The target is a CENP-V/GFA domain-containing protein from Hypocreomycetidae.

Target sequence: MDPNNVPYECYCHCGATAFKIHHPALKSTTSKPPAPVLSCDCSICAINGYLLIYVFRDQVEFIRGWDDLKNYEFASKTRDHKFCGVCGTSVAIDYRGLLKAGDVIGVNARVIQGVDIKTLNLEVFDGKAYQAQYNRQHK

Starting nanobody, numbered sequentially along its chain: EVQLVESGGGVVQPGGSLRLSCVASRIFEEGFFMAWYRQTPGNQRDWLATIKGGGSTEYADSVKGRFTVSRDNAKNTVYLQMNSLRPEDTALYYCRDLLFGYWGQGTLVTVSS

Folding the sequences together gives this model.
């Protein structure tokens, strides 16, 4: 674990799902820039309001309810868009160990406690290239 | 394994130039955000420059115009070109993966006559 990582508590709106992560600080408290939070512009992330940070699975402390989250898959079906079946919160993207970078989980920063969304270092991510096989329901 | 390795540090006279390299052992398919920092004894690491996957860059005021960050995608390498070096640029220089927070081991730059 990187010694400069900060612990964060995460839960869905109803609290059925809870976990802890360690991640670089999401807001600046010194002269250092905060870690970027990716605002993905692909259709699913735009619709669900995902603001993404990334952690490795072995750096997550799962407290409750992770295995009860519902999965939505589309296009290549290589990733699980996890949401709470009770309250509907879009919690995380589980890349299922399929990324070359390793066993990565993308966490929706909206579920991170103690974080003011308005202060995040938001960076746009080109997620539209990922949607080659996906059509919006309007087609 | 996940590792960042800096190289290219050394001793240079004031007004001189150096190019630092940072080689990453992994590529993250969903984003790229790399930065350079430096540290003097007794102080925290100071941010210098950032380069993003689309090629855009940002610089701290203290190095703007003198330092240039760049990337070679084929070699999975980020560079810091340092020109017009001053004695106050003497420091241990680090690269960092901003997405996951990993640091390299650092490479020492000494600017002295």
């Amino acid at each position: 674990m990187d010694p400069n990582n900060v612990p964060y508590e995460c839960y869905c709106h109803c609290g059925a799902t809870a976990f802890k992560i360690h991640h670089p600080a999401l807001k600046s408290t010194t002269s250092k820039p905060p870690a970027p939070v990716l605002s993905c512009d692909c259709s699913i992330c735009a619709i669900n309001g995902y603001l993404l940070i990334y952690v490795f699975r072995d750096q997550v402390e799962f407290i409750r309810g992770w295995d009860d989250l519902k999965n939505y898959e589309f296009a290549s079906k290589t990733r699980d868009h996890k949401f709470c079946g009770v309250c509907g919160t879009s919690v995380a993207i589980d890349y299922r160990g399929l990324l070359k970078a390793g066993d990565v989980i993308g966490v929706n920063a909206r579920v991170i406690q103690g974080v003011d969304i308005k202060t995040l270092n938001l960076e746009v991510f080109d997620g539209k290239a990922y949607q080659a096989q996906y059509n919006r329901q309007h087609k | 394994e996940v590792q960042l390795v800096e190289s290219g540090g050394g001793v240079v006279q004031p007004g001189g130039s150096l190019r630092l390299s940072c080689v990453a052992s992994r590529i993250f398919e969903e984003g790229f955000f790399m930065a350079w920092y430096r540290q003097t004894p007794g102080n925290q690491r100071d941010w210098l420059a950032t380069i993003k996957g689309g090629g855009s860059t940002e610089y701290a005021d203290s190095v703007k115009g003198r330092f240039t960050v760049s990337r070679d995608n084929a070699k999975n390498t980020v560079y810091l070109q340092m020109n017009s070096l001053r004695p106050e640029d003497t420091a241990l220089y680090y690269c960092r993966d901003l997405l996951f927070g990993y640091w390299g081991q650092g490479t020492l730059v000494t600017v002295s006559s």

All structures and binding effects described here were predicted from computer models, and none was measured.

The first design carried F100L in CDR3 and was predicted to bind about as well as the starting nanobody. The binder's Phe100 had rested against target Tyr54, Phe56 and Val104, a hydrophobic patch on the strands, and leucine reached the same residues. Elsewhere, binder Glu30 picked up target Tyr54 and binder Leu99 picked up target Pro36. The patch apparently accepted a sizeable aliphatic side chain as readily as a ring. The starting nanobody remained the incumbent.

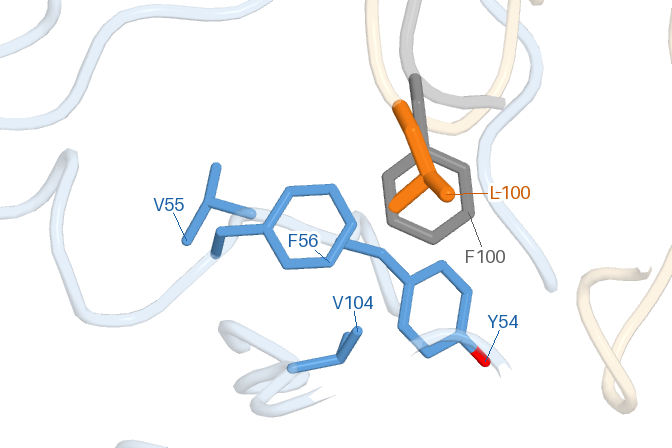
F100L beside target Tyr54, Val55, Phe56 and Val104, with the old side chain in gray, the new one in orange and the target's residues in blue. In every panel, a dashed line is a polar contact in that particular model; the discussion ignores those that don't recur across predictions.

G101R, at the next CDR3 position, was expected to reduce affinity sharply. The binder's Gly101 had only grazed target Asp2, Asn5 and Pro24, and with arginine there the model could not place the nanobody reliably. Glycine takes little room and permits backbone angles that other residues resist, so either crowding or a distorted loop could have been responsible. The mutation was dropped.

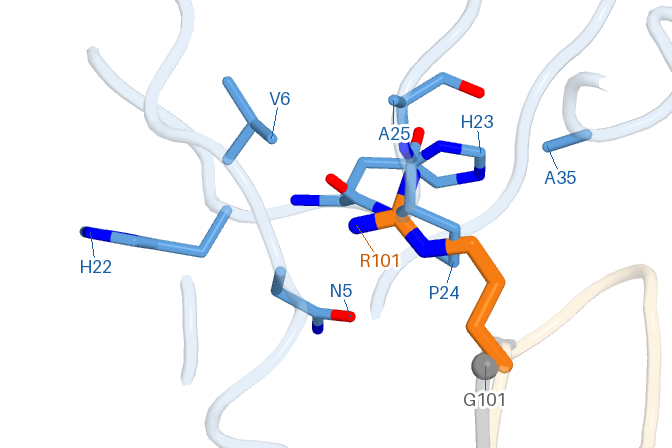
G101R laid onto the earlier design's pose, near target Asn5, His23, Pro24 and Ala35.

Combining L98E, F100S and Y102K in CDR3 gave a poorer predicted binder than the incumbent. Binder Glu98 formed a salt bridge with target Lys32 and lay against Pro36, where leucine had made only glancing contacts, and binder Lys102 still leaned on target Phe56. Binder Ser100, however, scarcely reached target Tyr54 and Phe56 and lost Val104. The pose shifted, moving binder Phe28 away from target Ala101 and Val104 and onto Phe125. Leaving the hydrophobic patch to a small polar residue was a plausible cause, although the mutations were not separated. None was kept.

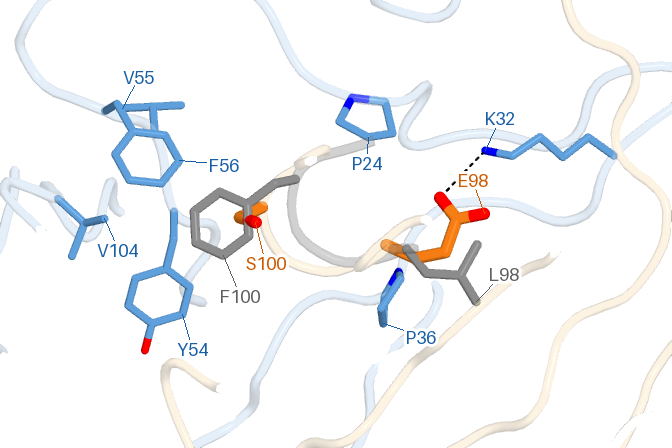
F100S and L98E with target Lys32, Pro36, Tyr54, Phe56 and Val104.

The design with F33V, R96F and Y102S was also less likely to bind, by the model. In CDR1, binder Phe33 had spanned target Pro36, Leu38 and Glu123, whereas valine reached only Pro36. In CDR3, binder Phe96 settled against target Pro24, which arginine had merely brushed, but binder Ser102 gave up most of tyrosine's contact with target Phe56. New contacts from the binder's CDR1 to target Lys100 and Tyr130 did not compensate. Shrinking either aromatic residue may have cost useful packing, and the incumbent stayed.

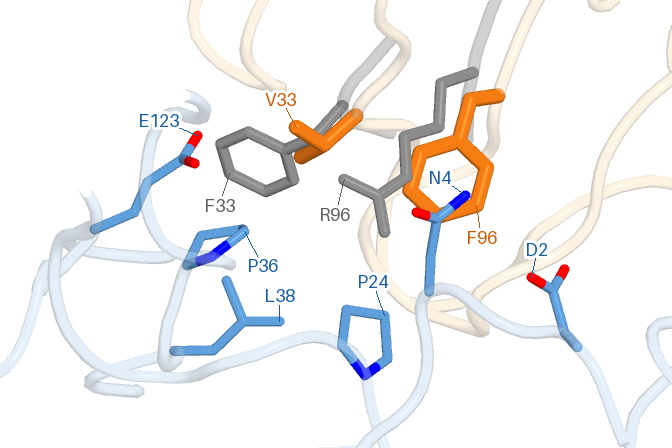
F33V and R96F among target Asp2, Asn4, Pro24, Pro36, Leu38 and Glu123.

F100G produced a large predicted loss. With no side chain at binder position 100 to cover target Tyr54, Phe56 and Val104, the model found no dependable arrangement of the complex. Given that leucine had been tolerated, the position seemed to need hydrophobic bulk, though glycine may also have loosened the loop. It was not carried forward.

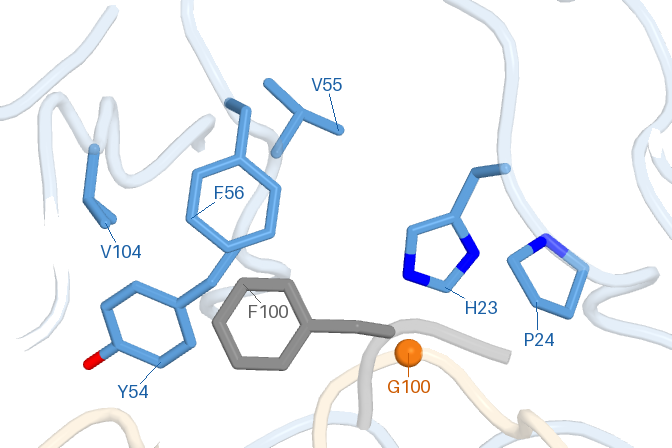
F100G facing target Tyr54, Val55, Phe56 and Val104.

Predicted affinity was essentially unchanged by I27F in CDR1. The binder's isoleucine had only skimmed target Ala101, and phenylalanine did the same. The larger side chain evidently found no further surface to cover, and the incumbent held.

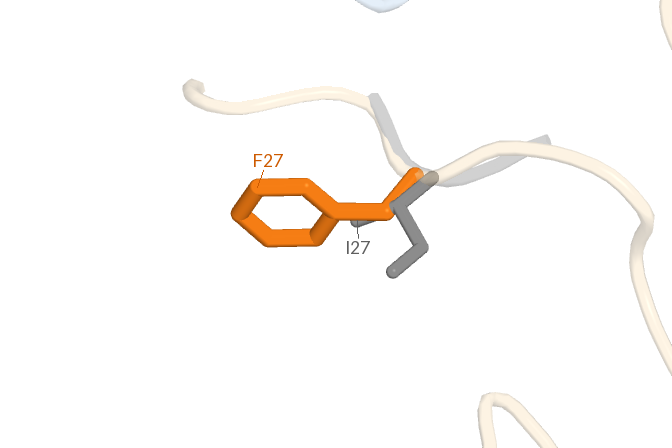
I27F, with no target residue close enough to be drawn.

I27V, at the same position, likewise left predicted binding about where it was. Binder Val27 kept the faint contact with target Ala101. Since neither a larger nor a smaller hydrophobic residue mattered, this side chain probably contributed little to the interface. Isoleucine was retained.

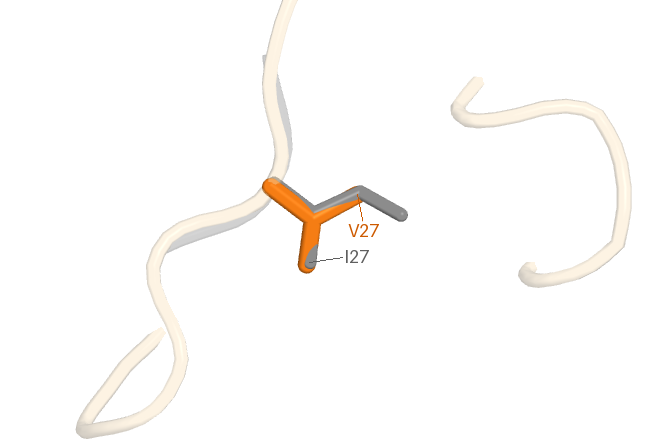
I27V, shown without target residues because none lies near enough.

The CDR1 charge reversal R26E brought neither a predicted gain nor a loss. Binder Arg26 had lain against target Ala101 and hydrogen-bonded to its backbone, while glutamate only brushed target Lys100. Binder Leu99 gained contact with target Pro36. The arginine's hydrogen bond appeared dispensable, perhaps because water can readily satisfy an exposed loop backbone. The incumbent was unchanged.

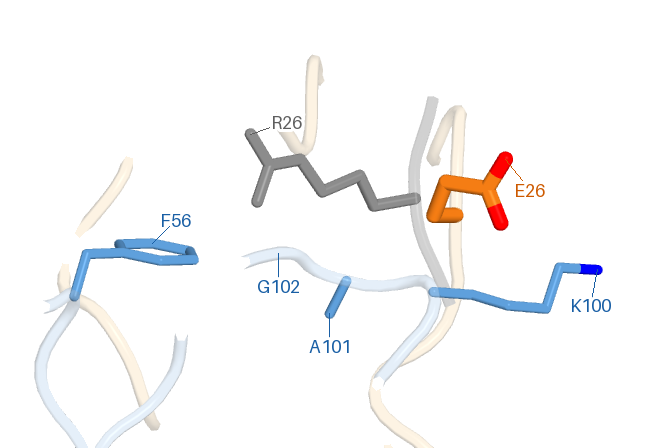
R26E near target Phe56, Lys100, Ala101 and Gly102.

With E58I in CDR2, the nanobody was about as likely to bind as before, by the model. Neither glutamate nor isoleucine at binder position 58 made a lasting contact with the target, so the added hydrophobic surface presumably went unused. The mutation was set aside.

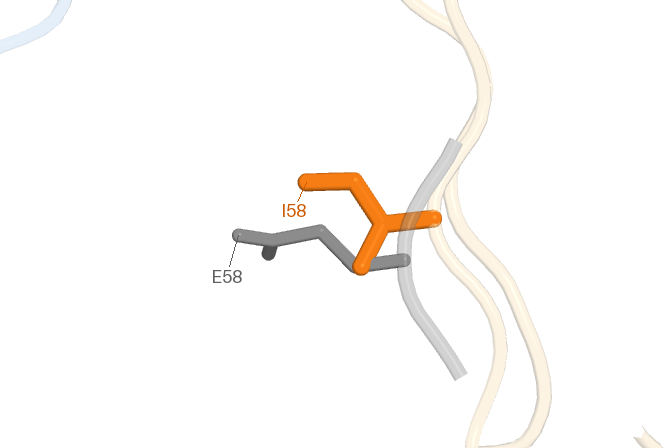
E58I, with no target residue within drawing range.

E29Q in CDR1 was expected to have little effect on affinity. Binder Glu29 had nestled against target Leu99 and Lys100 and hydrogen-bonded to the backbone of Lys100 and Ala101. Glutamine made only light contact with target Lys100 and Tyr130, and binder Glu30 lost target Tyr95. As with binder Arg26, polar contacts to this target loop could apparently be given up at little cost. The starting nanobody remained the incumbent.

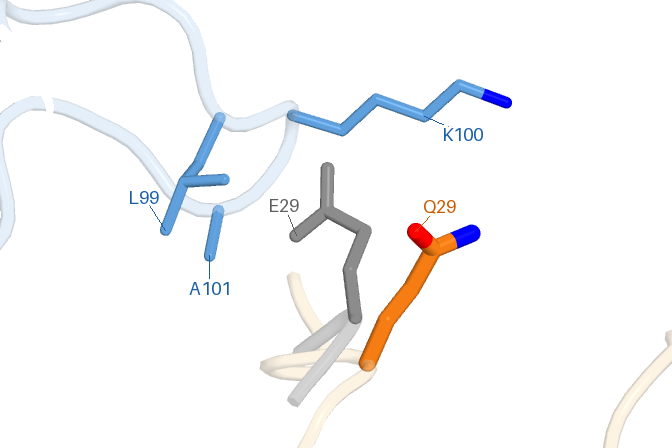
E29Q beside target Leu99, Lys100 and Ala101.

Together, E29I, F33V and G101N were predicted to impair binding severely. No trustworthy pose emerged, so the new contacts could not be read. Isoleucine could not supply the side-chain hydrogen bonds of binder Glu29, valine offered less surface to target Pro36, Leu38 and Glu123, and asparagine filled the place of binder Gly101. The earlier result with arginine made the loss of glycine a suspect, but blame could not be assigned. All were discarded.

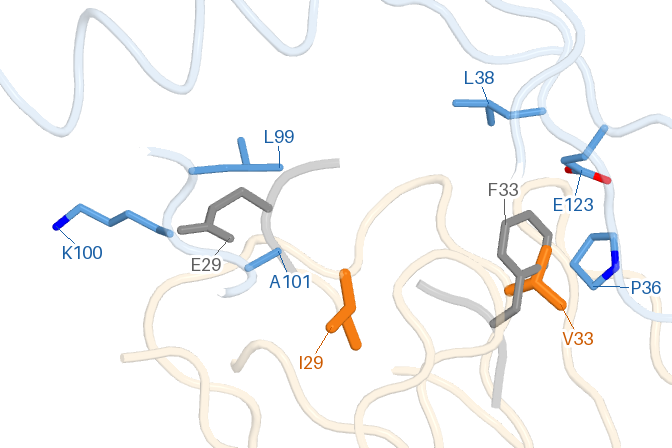
F33V and E29I with target Pro36, Leu38, Leu99, Lys100, Ala101 and Glu123.

F33I on its own gave a predicted loss. Binder Ile33 kept target Pro36 and Glu123 but no longer reached Leu38, and a new contact between binder Trp103 and target Asp2 did not make up for it. This suggested that hydrophobicity alone was insufficient here, and that a broad, flat ring fitted the surface better than a shorter, branched side chain. The binder kept Phe33.

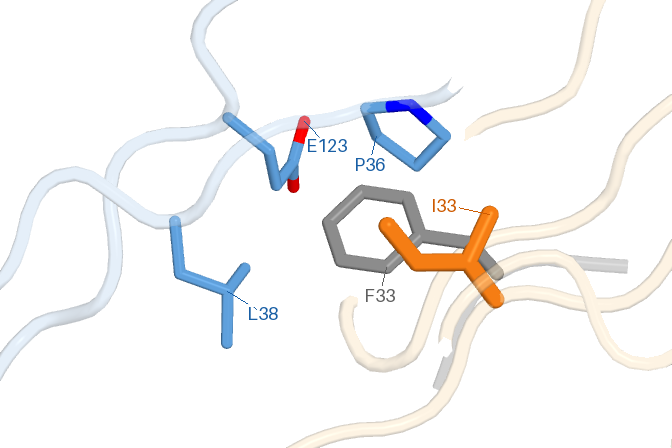
F33I against target Pro36, Leu38 and Glu123.

The combination of E58F, L99Y and F100L was predicted to improve binding. Binder Phe58 reached target Pro33, where glutamate had found no partner. Binder Leu99 had made a backbone hydrogen bond to target His23, and tyrosine instead lay on Pro36 and Leu38. Binder Leu100 covered the familiar hydrophobic patch along with target Val55. The pose shifted, with binder Phe28 trading target Leu99, Ala101 and Val104 for Leu38 and Phe125, and binder Trp47 gaining target Ser31.

Aromatic rings stack well on prolines, which may explain why this set suited the target's proline-rich loop. F100L alone had been neutral, pointing toward the new aromatic residues, but neither had been introduced by itself. This design became the incumbent, with all three mutations carried forward.

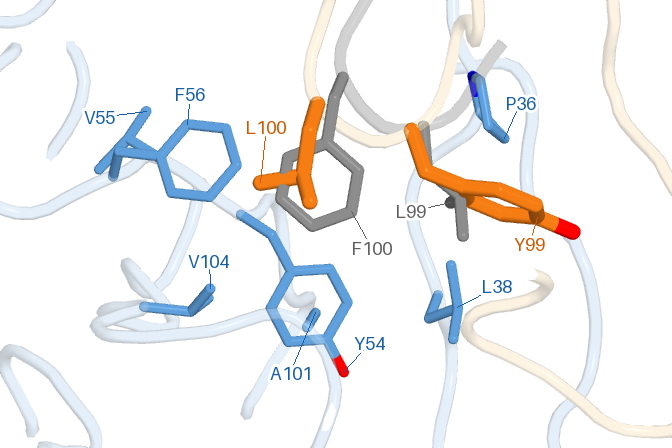
F100L and L99Y among target Pro36, Leu38, Tyr54, Phe56 and Val104.

Adding Y102V in CDR3 yielded a better predicted binder than the new incumbent. Valine rested on target Phe56, as the binder's tyrosine had, and binder Arg96 lost its packing against target Pro24. These contacts did not explain the gain. Possibly a compact hydrophobic residue fitted more easily while preserving the contact that serine had largely lost. The design took over as the incumbent.

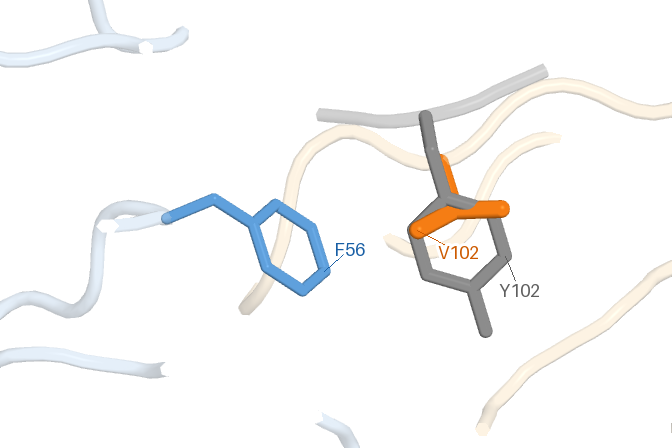
Y102V next to target Phe56.

A design bearing F33I, F58P and L100Q was much less likely to bind, by the model. In the incumbent, binder Phe33 had touched target Pro36 and Glu123, binder Phe58 had covered target Pro33, and binder Leu100 had sat on target Phe56 and Val104. The variant could not be positioned with confidence. F33I had already been unfavorable alone, proline may have disturbed the backbone, and glutamine offered a polar amide to a hydrophobic surface. Their shares were unknown, and the incumbent stood.

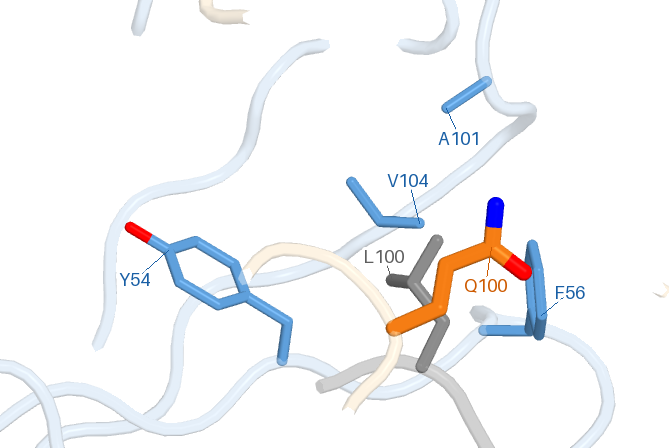
L100Q near target Tyr54, Phe56, Ala101 and Val104.

Y99V was expected to reduce affinity greatly. The binder's Tyr99 had stretched across target Pro36, Leu38 and Tyr54, and valine held on to Tyr54 alone. Binder Arg96 regained target Pro24, to no evident benefit. This single mutation suggested that reaching target Pro36 and Leu38 from CDR3 was central to the incumbent's pose, so tyrosine stayed.

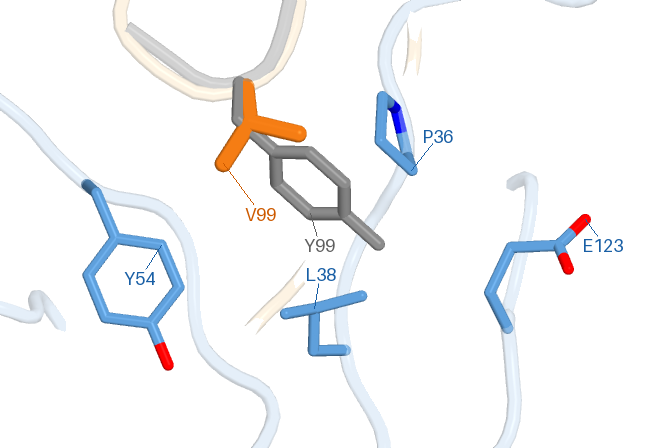
Y99V with target Pro36, Leu38, Tyr54 and Glu123.

Reversing a CDR1 charge with E30R gave a predicted gain. Binder Glu30 had formed a salt bridge with target Arg79 in the starting complex, but in the incumbent it only lay against target Leu38 and Tyr54. Arginine kept those contacts and extended to target Phe125 and Tyr130, while binder Glu29 regained target Leu99. Its long chain and flat guanidinium group suit aromatic neighbors, which probably outweighed the repulsion from nearby target Arg79. The mutation was kept.

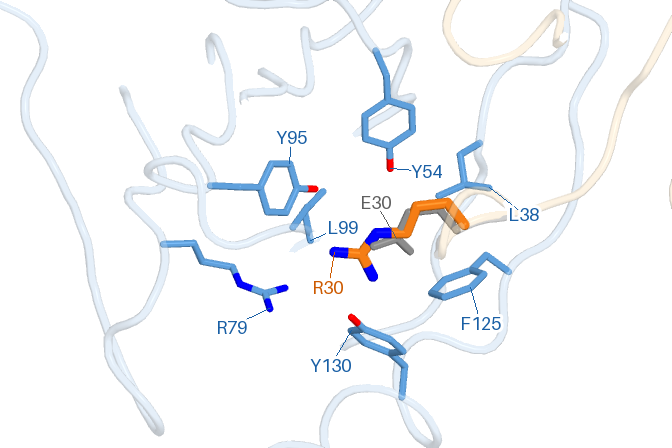
E30R among target Leu38, Tyr54, Arg79, Phe125 and Tyr130.

That design was the best overall. It carried E30R, E58F, L99Y, F100L and Y102V, had a confidently modelled interface, and was a far better predicted binder than the starting nanobody.

Final sequence: EVQLVESGGGVVQPGGSLRLSCVASRIFERGFFMAWYRQTPGNQRDWLATIKGGGSTFYADSVKGRFTVSRDNAKNTVYLQMNSLRPEDTALYYCRDLYLGVWGQGTLVTVSS

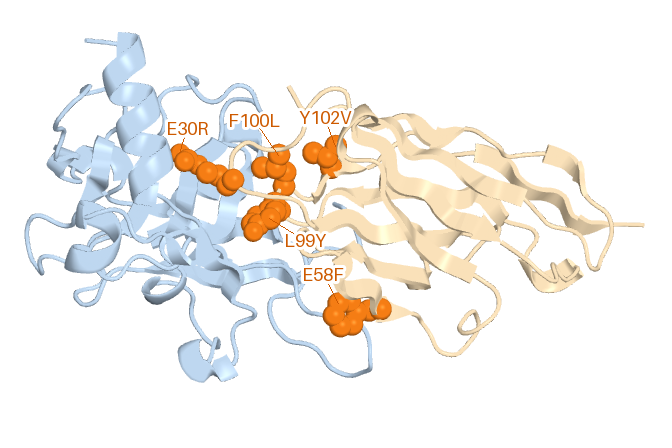
The whole final complex, with the target in pale blue, the binder in pale orange and the side chains that differ from the start as orange spheres.

Overall, the predictions favored broad packing on the target's proline-rich loop and neighboring hydrophobic strands. The binder did best with aromatic rings at positions 33 and 99, over target Pro36 and Leu38, and with leucine or phenylalanine at 100 and valine at 102, against target Phe56. Arginine at binder position 30 suited target Tyr54, Phe125 and Tyr130. Binder Phe58 on target Pro33 belonged to the favored set, though its own contribution was not isolated. The final model also had binder Phe28 on target Tyr54, binder Trp47 along target Ser31 to Pro33, and salt bridges from binder Lys52 and Arg96 to target Glu123 and Asp2, respectively, none of them tested singly.

Binder positions 26, 27 and 29 tolerated the single mutations tried in the starting pose. The predictions argued against shorter branched residues at binder positions 33 and 99, against glycine and probably polar residues at 100, and against replacing the binder's Gly101.